The target is CpdA, a 3',5'-cyclic adenosine monophosphate phosphodiesterase from Alteromonadales, and the binder is a nanobody.

Target, numbered sequentially along the chain shown: MLPEGRVCPQLLQITDTHLFGSPEKSLLGVNTRDSFHAVLDLIEQQPAEIDAFLATGDISQDDSISSYSAFAHGIARFAAPCYWIPGNHDDPRIMATELDNPTLHAAKQIVYPKWQVLLLDSQVKKHTYGFLSESQLLFVEKAVAEYPDRHCLVLLHHNPIPVGCRWLDQHQLKNGSQFLDLLSRLPQVKGVVWGHVHQTLDRMHNGIRLLSTPSTCIQFKPNCDQFTLDTVAPGYRRLTLLDDGEIDTEVLRLKDNPFAPNLASKGY

Starting nanobody, numbered the same way: QVQLQESGGGLVQAGGSLRLSCVASGRSLSIYRSVWFRQAPGKERKFVAAIRGDLRNYAESVKGRFTISRDNAKNTVHLQMNSLKPEDTAVYYCHSKFRGLKGPYWGKGTQVTVSS

Backbone model:
Amino acid sequence: MLPEGRVCPQLLQITDTHLFGSPEKSLLGVNTRDSFHAVLDLIEQQPAEIDAFLATGDISQDDSISSYSAFAHGIARFAAPCYWIPGNHDDPRIMATELDNPTLHAAKQIVYPKWQVLLLDSQVKKHTYGFLSESQLLFVEKAVAEYPDRHCLVLLHHNPIPVGCRWLDQHQLKNGSQFLDLLSRLPQVKGVVWGHVHQTLDRMHNGIRLLSTPSTCIQFKPNCDQFTLDTVAPGYRRLTLLDDGEIDTEVLRLKDNPFAPNLASKGY
Amino acid sequence: QVQLQESGGGLVQAGGSLRLSCVASGRSLSIYRSVWFRQAPGKERKFVAAIRGDLRNYAESVKGRFTISRDNAKNTVHLQMNSLKPEDTAVYYCHSKFRGLKGPYWGKGTQVTVSS
Repeated sequence: MLPEGRVCPQLLQITDTHLFGSPEKSLLGVNTRDSFHAVLDLIEQQPAEIDAFLATGDISQDDSISSYSAFAHGIARFAAPCYWIPGNHDDPRIMATELDNPTLHAAKQIVYPKWQVLLLDSQVKKHTYGFLSESQLLFVEKAVAEYPDRHCLVLLHHNPIPVGCRWLDQHQLKNGSQFLDLLSRLPQVKGVVWGHVHQTLDRMHNGIRLLSTPSTCIQFKPNCDQFTLDTVAPGYRRLTLLDDGEIDTEVLRLKDNPFAPNLASKGY
Repeated sequence: QVQLQESGGGLVQAGGSLRLSCVASGRSLSIYRSVWFRQAPGKERKFVAAIRGDLRNYAESVKGRFTISRDNAKNTVHLQMNSLKPEDTAVYYCHSKFRGLKGPYWGKGTQVTVSS
């Protein structure tokens, strides 16, 4: 819920934190707790208010209770609601117990005066790729029908379109075409936002803005057929949902990139 | 112009109590997030406690010992610190952001020293 008198939601997307239960562990040469906290410090330094966080999956690398607790403890300083969905690395059962408190919410529909935000579950148990079930697609249809005068933002973990990396795109949302075709028939839907690809993307598709966001730890180089890490810094995305249905957005990254990955890595 | 002023620090023996206050001028705190951070000598600034509306969050190291509260009539945020330990020794800073203003806003800090 927005504070009294506020109309335009100011939301922050954080994604692909890949936290370990052990504070010393690194992913491909990057200590993921250290990079996560550096991104949180960057957020704290910005002037903008925070109406909510949107955590778009792959919160944990190892599915330990401690890794989810570390996420919860890091976000606590903001005293702002955080809405989360699972990524392909996450255990939804552990998330449901460890990420449920006054700050962290399992709710999948957020209703604002001029907008609604829908958080979809695209996880396929024991698989890296994503899929949206009929019940997820029906949920979108029902939510739009319930609030036909509100603009709609849709979030999921997996990329609904190929991003141009053969090795990544084999793990995309498998029914992405079906999903986007549905959304093209719902003029209230103004944007789709995802994680998973550890890359920045911002493009238009049939009047719908398609957005992806960097990870808080490691990034993937665009347009590569094989697994390739990028040298760009960790970051997050700001989303301001304007009354006219436009999305004012920016990706912010750590200055000077203090978290250099092991570029010789061939996978994780 | 928004200003935040901390007070209530001092020297206290371990096991004792202190109450910190942060008075805001220029803008009401009532609906905005207010945060206490602390910084020990040679260390990074660390989160202690936050309040926004009725929501209160605490760092694990202070949970059960510290209580954050807000007095809207006096436009003041408080940090009640009980069962103080030497590791609580630090400069304590008040921090807030406000809609439509260039922030963030920090106070100048108040020293808390806990002797063994």

Every structure and every change in binding described here is computed, and none has been measured.

The first design carries the mutation K97R, in the CDR3 loop of the nanobody. Lys97 packs against the target's Glu44 and hydrogen-bonds to the backbone of Ile43, Glu44 and Gln46. Arginine keeps the positive charge but has a larger, flatter head group. With this change the modelled interaction gets far weaker, and the starting nanobody remains the best design so far. The model no longer settles on a placement it can trust, so there are no new contacts to read. Since the charge is kept, the likely problem is the bulk and shape of arginine in a place that fits lysine.

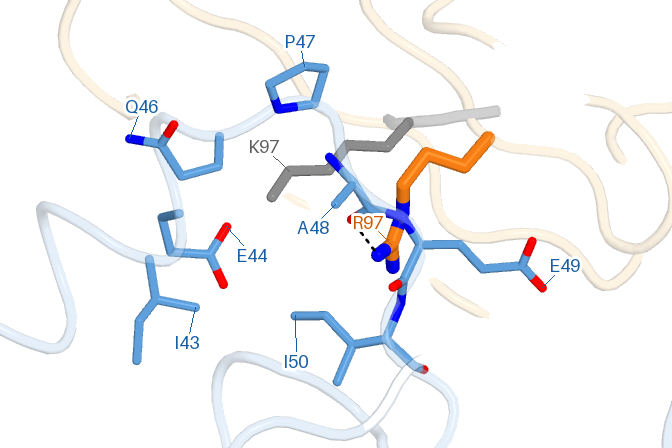
Close-up of K97R, with the old lysine in gray, the new arginine in orange and the target's residues, including Glu44 and Gln46, in blue. Throughout, dashed lines are the polar contacts of just the one model drawn; some don't hold up in repeat predictions, and the text doesn't count them.

The next design combines two mutations, A50S in CDR2 and L101V in CDR3. Ala50 lies lightly against the target's Ala76, Arg77 and Ala79, while Leu101 grazes Pro47. Both replacements are modest in size: serine adds a hydroxyl, and valine is a shorter hydrophobic side chain. The modelled interaction becomes far weaker, and neither mutation is kept. No reliable placement is left to inspect. Perhaps a polar group among alanines, a trimmed contact at Pro47, or both are to blame; the pair was tried only together, so the loss cannot be assigned.

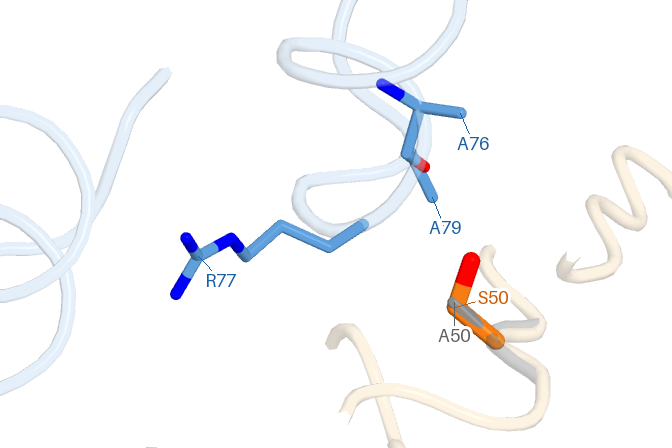
Close-up of A50S laid onto the earlier design's pose, with the target's Ala76, Arg77 and Ala79.

P104N comes next, near the end of CDR3. Pro104 packs against the target's Gln45, and asparagine would put a polar, more flexible residue in its place. The modelled interaction gets weaker, though the drop is smaller than in the two designs before, and Pro104 stays. The new residue's contacts cannot be read with confidence. A plausible reason is the loss of proline's rigid, nonpolar ring.

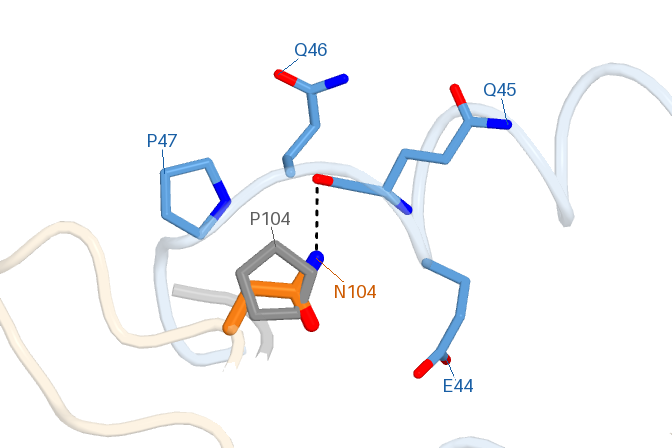
Close-up of P104N, with the target's Glu44, Gln45, Gln46 and Pro47.

The mutation N57G removes a whole side chain from CDR2. Asn57 packs on the target's Ala76, hydrogen-bonds to that residue's backbone, and also hydrogen-bonds to Thr103. The modelled interaction gets far stronger, and N57G is carried forward in the best design so far. Gly57 only skims Ala76 and Arg77. Elsewhere, the binder's His95 loses its contacts with Glu44, and its Arg33 stops packing on Ala79 and comes close to the like-charged Arg77. The listed contacts therefore do not explain the gain; one possibility is that the smaller residue relieves crowding beside Ala76.

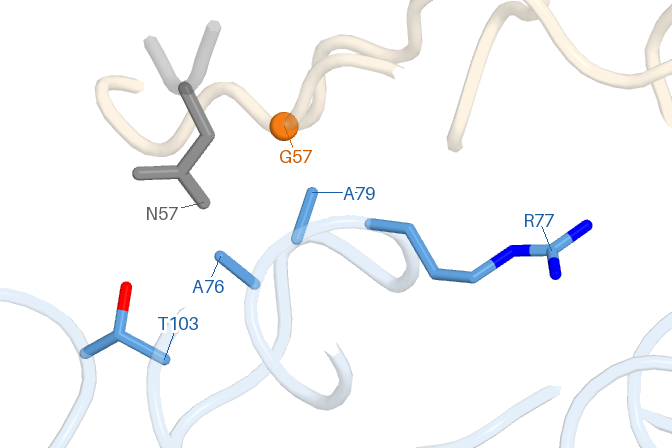
Close-up of N57G, with the target's Ala76, Arg77, Ala79 and Thr103.

Two arginines change at once in the next design: R33Q in CDR1 and R56I in CDR2. Arg33 forms a salt bridge with the target's Glu44, hydrogen-bonds to the backbone of Arg77 and Phe78, and packs on Phe78, despite lying near the like charge of Arg77. Arg56 makes only slight contact with Ala76. The result is a far weaker modelled interaction, and both arginines are retained. No dependable placement emerges. Glutamine is neutral and cannot replace the salt bridge to Glu44, which is a likely part of the loss, but the share due to R56I is unknown.

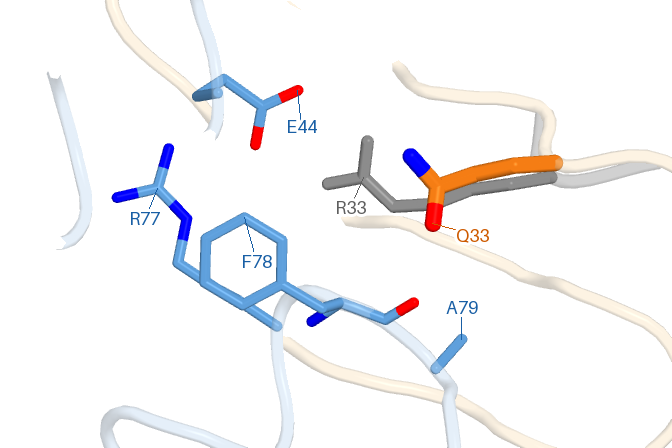
Close-up of R33Q laid onto the earlier design's pose, with the target's Glu44, Arg77, Phe78 and Ala79.

D54S exchanges a negative charge for a small, neutral, polar side chain in CDR2. Asp54 has no lasting contact with the target. The modelled interaction stays about the same, and the mutation is not carried forward. Ser54 makes no lasting contact either, which fits a position that has little direct role in the interface.

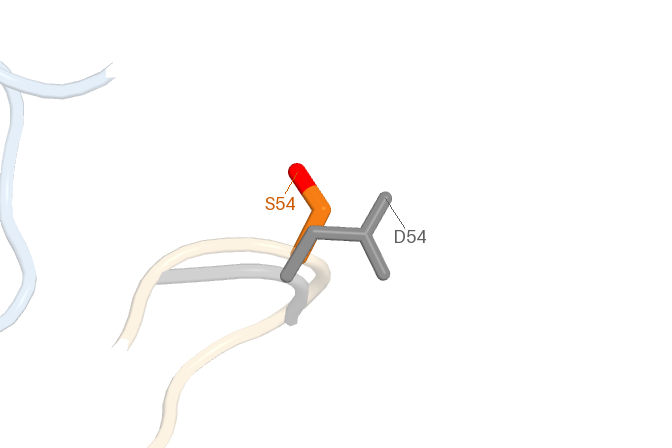
Close-up of D54S, where no target residue is close enough to be drawn.

The following design pairs Y32K in CDR1 with I51M in CDR2. Tyr32 packs on the target's Glu49, and Ile51 lightly touches Ala79. Lysine brings a positive charge towards an acidic residue, while methionine is a longer and more flexible hydrophobic side chain. Together they make the modelled interaction far weaker, so Tyr32 and Ile51 stay. The new contacts cannot be trusted. It may be that lysine's charge does not make up for the lost aromatic ring, though I51M could also contribute.

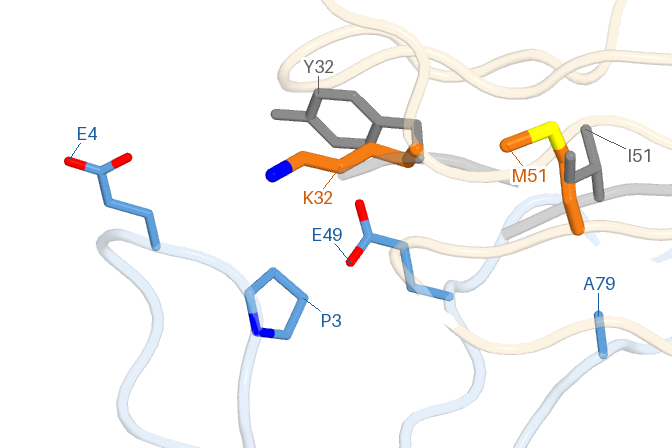
Close-up of Y32K and I51M, with the target's Pro3, Glu4, Glu49 and Ala79.

S28I and V35Q, both in CDR1, are tested together. Ser28 has no lasting contact with the target, and Val35 only brushes Glu44. One mutation introduces a hydrophobic side chain, the other a longer polar one. This time the modelled interaction gets stronger, and both mutations join the best design so far. Ile28 still has no lasting contact, whereas Gln35 hydrogen-bonds to Glu44 and to the backbone of Arg77. Around them, Tyr32 gains a hydrogen bond to the backbone of Ile50 and Leu55 packs on Pro81, while Arg33 gives up its backbone hydrogen bonds and moves away from Arg77. The new polar contacts of Gln35 offer a likely reason, but S28I was never tested apart from it.

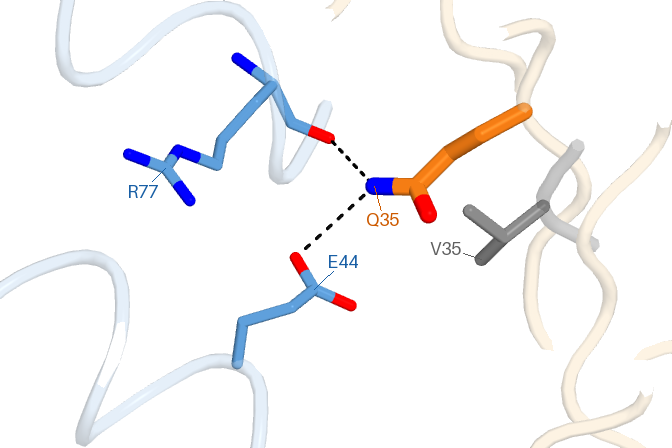
Close-up of V35Q, with the target's Glu44 and Arg77.

R99F places an aromatic ring in CDR3. Arg99 packs on the target's Glu49 and forms a salt bridge with it, while sitting near the like-charged Arg6. The modelled interaction becomes far weaker, and Arg99 is kept. Phe99 still packs on Glu49, so contact alone does not seem to be enough there; the missing salt bridge is the probable cause.

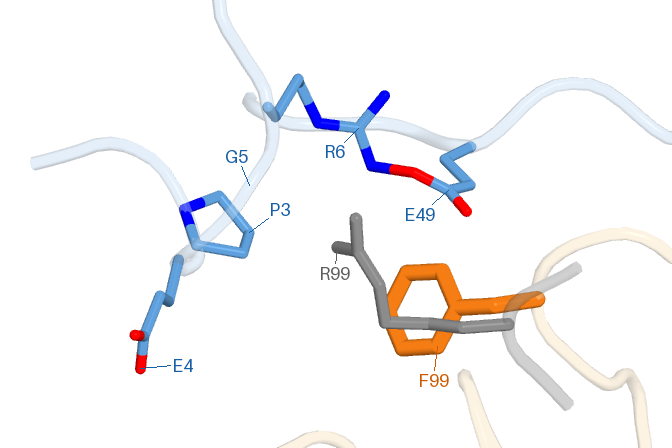
Close-up of R99F, with the target's Pro3, Glu4, Gly5, Arg6 and Glu49.

The same position is then stripped of its side chain by R99G. The residue being replaced is still Arg99, with its packing and salt bridge to Glu49 and its nearness to Arg6. Here too the modelled interaction gets far weaker, and the mutation is dropped. Gly99 has no lasting contact with the target. Phenylalanine and glycine differ greatly in size, but both lack the positive charge that can pair with Glu49.

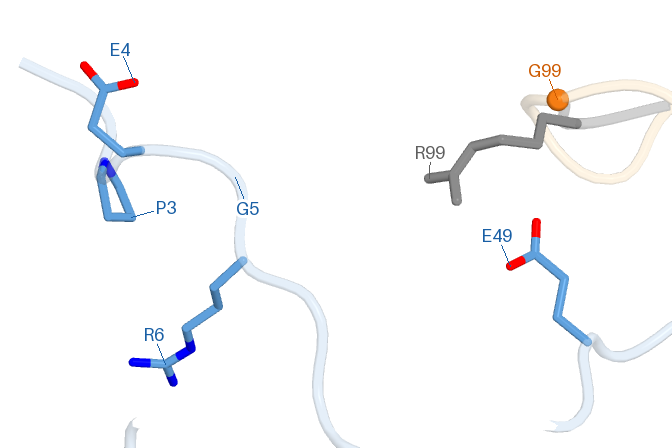
Close-up of R99G, with the target's Pro3, Glu4, Gly5, Arg6 and Glu49.

In CDR2, R52T swaps a long, charged side chain for a short, polar one. Arg52 forms a salt bridge with the target's Asp51, hydrogen-bonds to the backbone of Ile50 and packs on Ala79. The modelled interaction gets stronger, and R52T is carried forward. Thr52 still packs on Ala79 and now hydrogen-bonds to the backbone of Phe78 and Ala79. The salt bridge is gone, so the gain probably reflects a better fit for a compact polar side chain beside Ala79.

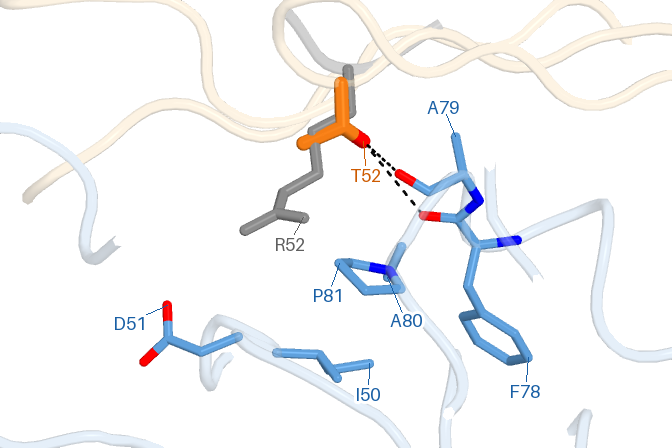
Close-up of R52T, with the target's Ile50, Asp51, Phe78, Ala79, Ala80 and Pro81.

K97Y returns to the CDR3 lysine. In the best design so far, Lys97 forms a salt bridge with the target's Glu44 and hydrogen-bonds to the backbone of Glu44 and Gln46. Tyrosine is bulky, aromatic and neutral. The modelled interaction gets far weaker, and Lys97 stays. No trustworthy placement results. Tyrosine loses the charge that faces Glu44, and, like the arginine tried earlier, it is bulkier than lysine.

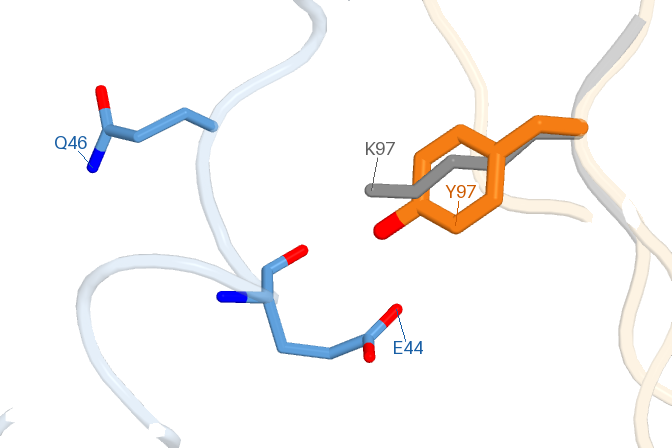
Close-up of K97Y laid onto the earlier design's pose, with the target's Glu44 and Gln46.

Two tyrosines enter together in the next design, Q35Y in CDR1 and I51Y in CDR2. Gln35 hydrogen-bonds to the target's Glu44 and to the backbone of Arg77; Ile51 just touches Ala79. The modelled interaction becomes far weaker, and neither tyrosine is kept. The model again gives no placement to rely on. Two large rings may be too much for this part of the interface, but the design does not show which one does the harm.

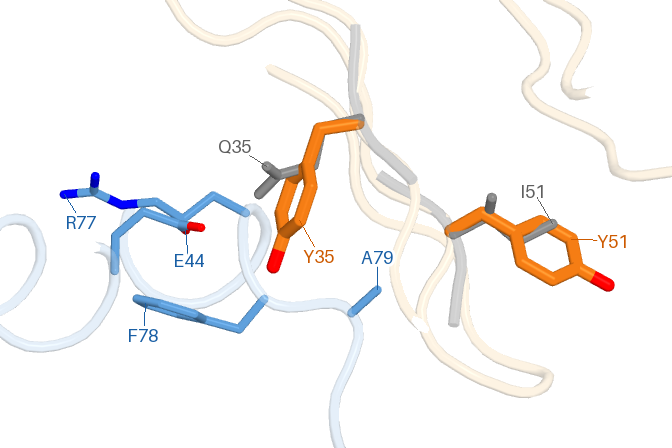
Close-up of Q35Y and I51Y laid onto the earlier design's pose, with the target's Glu44, Arg77, Phe78 and Ala79.

G57D puts a side chain back at position 57 in CDR2, this time with a negative charge. Gly57 touches the target's Ala76 and Ala79 only lightly. The modelled interaction gets far weaker, and glycine remains. The contacts of Asp57 cannot be read. Its added bulk is a likely reason, in keeping with the earlier gain when Asn57 became glycine.

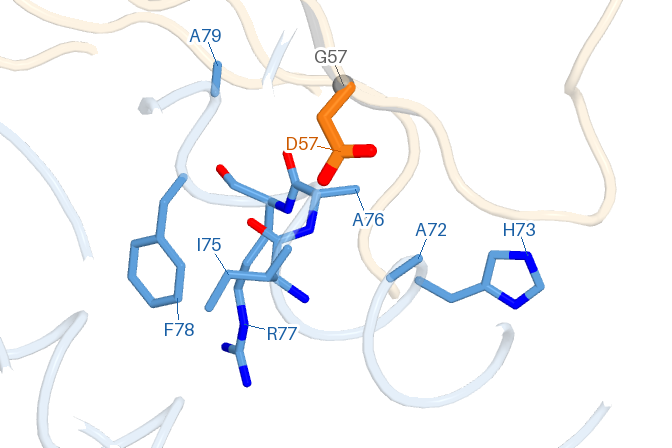
Close-up of G57D laid onto the earlier design's pose, with the target's Ala72, His73, Ala76, Arg77 and Ala79 among the residues drawn.

Y32R changes the CDR1 tyrosine by itself. Tyr32 packs on the target's Glu49 and hydrogen-bonds to the backbone of Ile50. The modelled interaction gets far weaker, and Tyr32 is retained. No confident contacts replace the old ones. As with lysine, a positive charge near Glu49 does not appear to compensate for losing the aromatic ring.

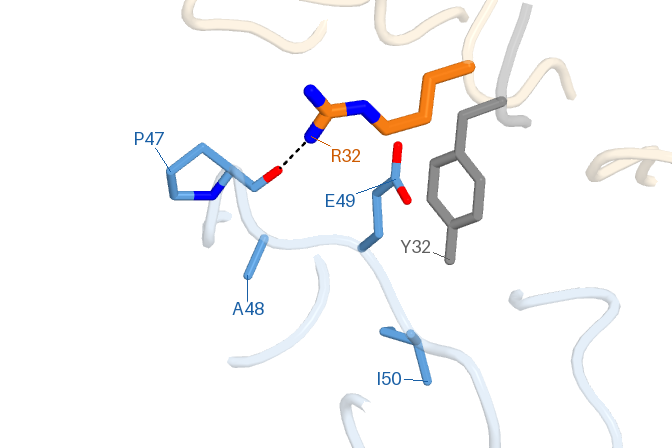
Close-up of Y32R, with the target's Pro47, Ala48, Glu49 and Ile50.

That was the last design. The overall best carries S28I, V35Q, R52T and N57G, and its modelled interaction is far stronger than that of the starting nanobody.

Final nanobody: QVQLQESGGGLVQAGGSLRLSCVASGRILSIYRSQWFRQAPGKERKFVAAITGDLRGYAESVKGRFTISRDNAKNTVHLQMNSLKPEDTAVYYCHSKFRGLKGPYWGKGTQVTVSS

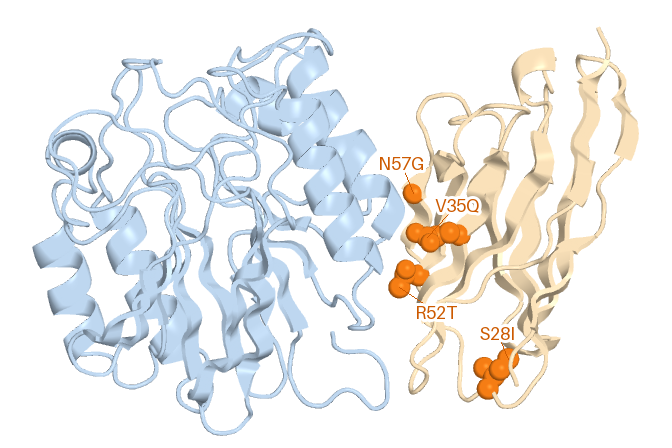
The whole final complex, with the target in pale blue, the nanobody in pale orange and the side chains that differ from the start as orange spheres.

What this target wants, according to the predictions, is a binder that matches its acidic residues with well-placed positive charges and stays compact beside its alanines. Lys97 faces Glu44, and neither arginine nor tyrosine replaces it, so both charge and shape seem to matter. Arg99 pairs with Glu49, where an aromatic ring or no side chain at all is strongly disfavored. Arg33 also pairs with Glu44 and is best kept, although its replacement was tested only alongside R56I. Position 32 favors tyrosine over a positive charge, most clearly in the case of arginine, which was tried alone.

Near Ala76 and Ala79, the predictions favor small residues: glycine at 57, with asparagine and aspartate both worse, and threonine rather than arginine at 52. Glutamine at 35 suits the polar surroundings of Glu44 and the Arg77 backbone, though its benefit arrived together with S28I. Leu55 and Phe47 supply hydrophobic packing in the final model, against Ala79, Ala80 and Pro81 and against Ala76 and Arg77 respectively, but neither was varied. Proline is preferred to asparagine at 104. Ala50, Ile51 and Leu101 are safest left alone, since each was changed only in a pair that fared badly. Position 54 tolerates serine and offers little to gain from that change. The main things to avoid are bulk at 57, loss of positive charge at 97 or 99, and the assumption that any positive side chain will do near an acidic residue.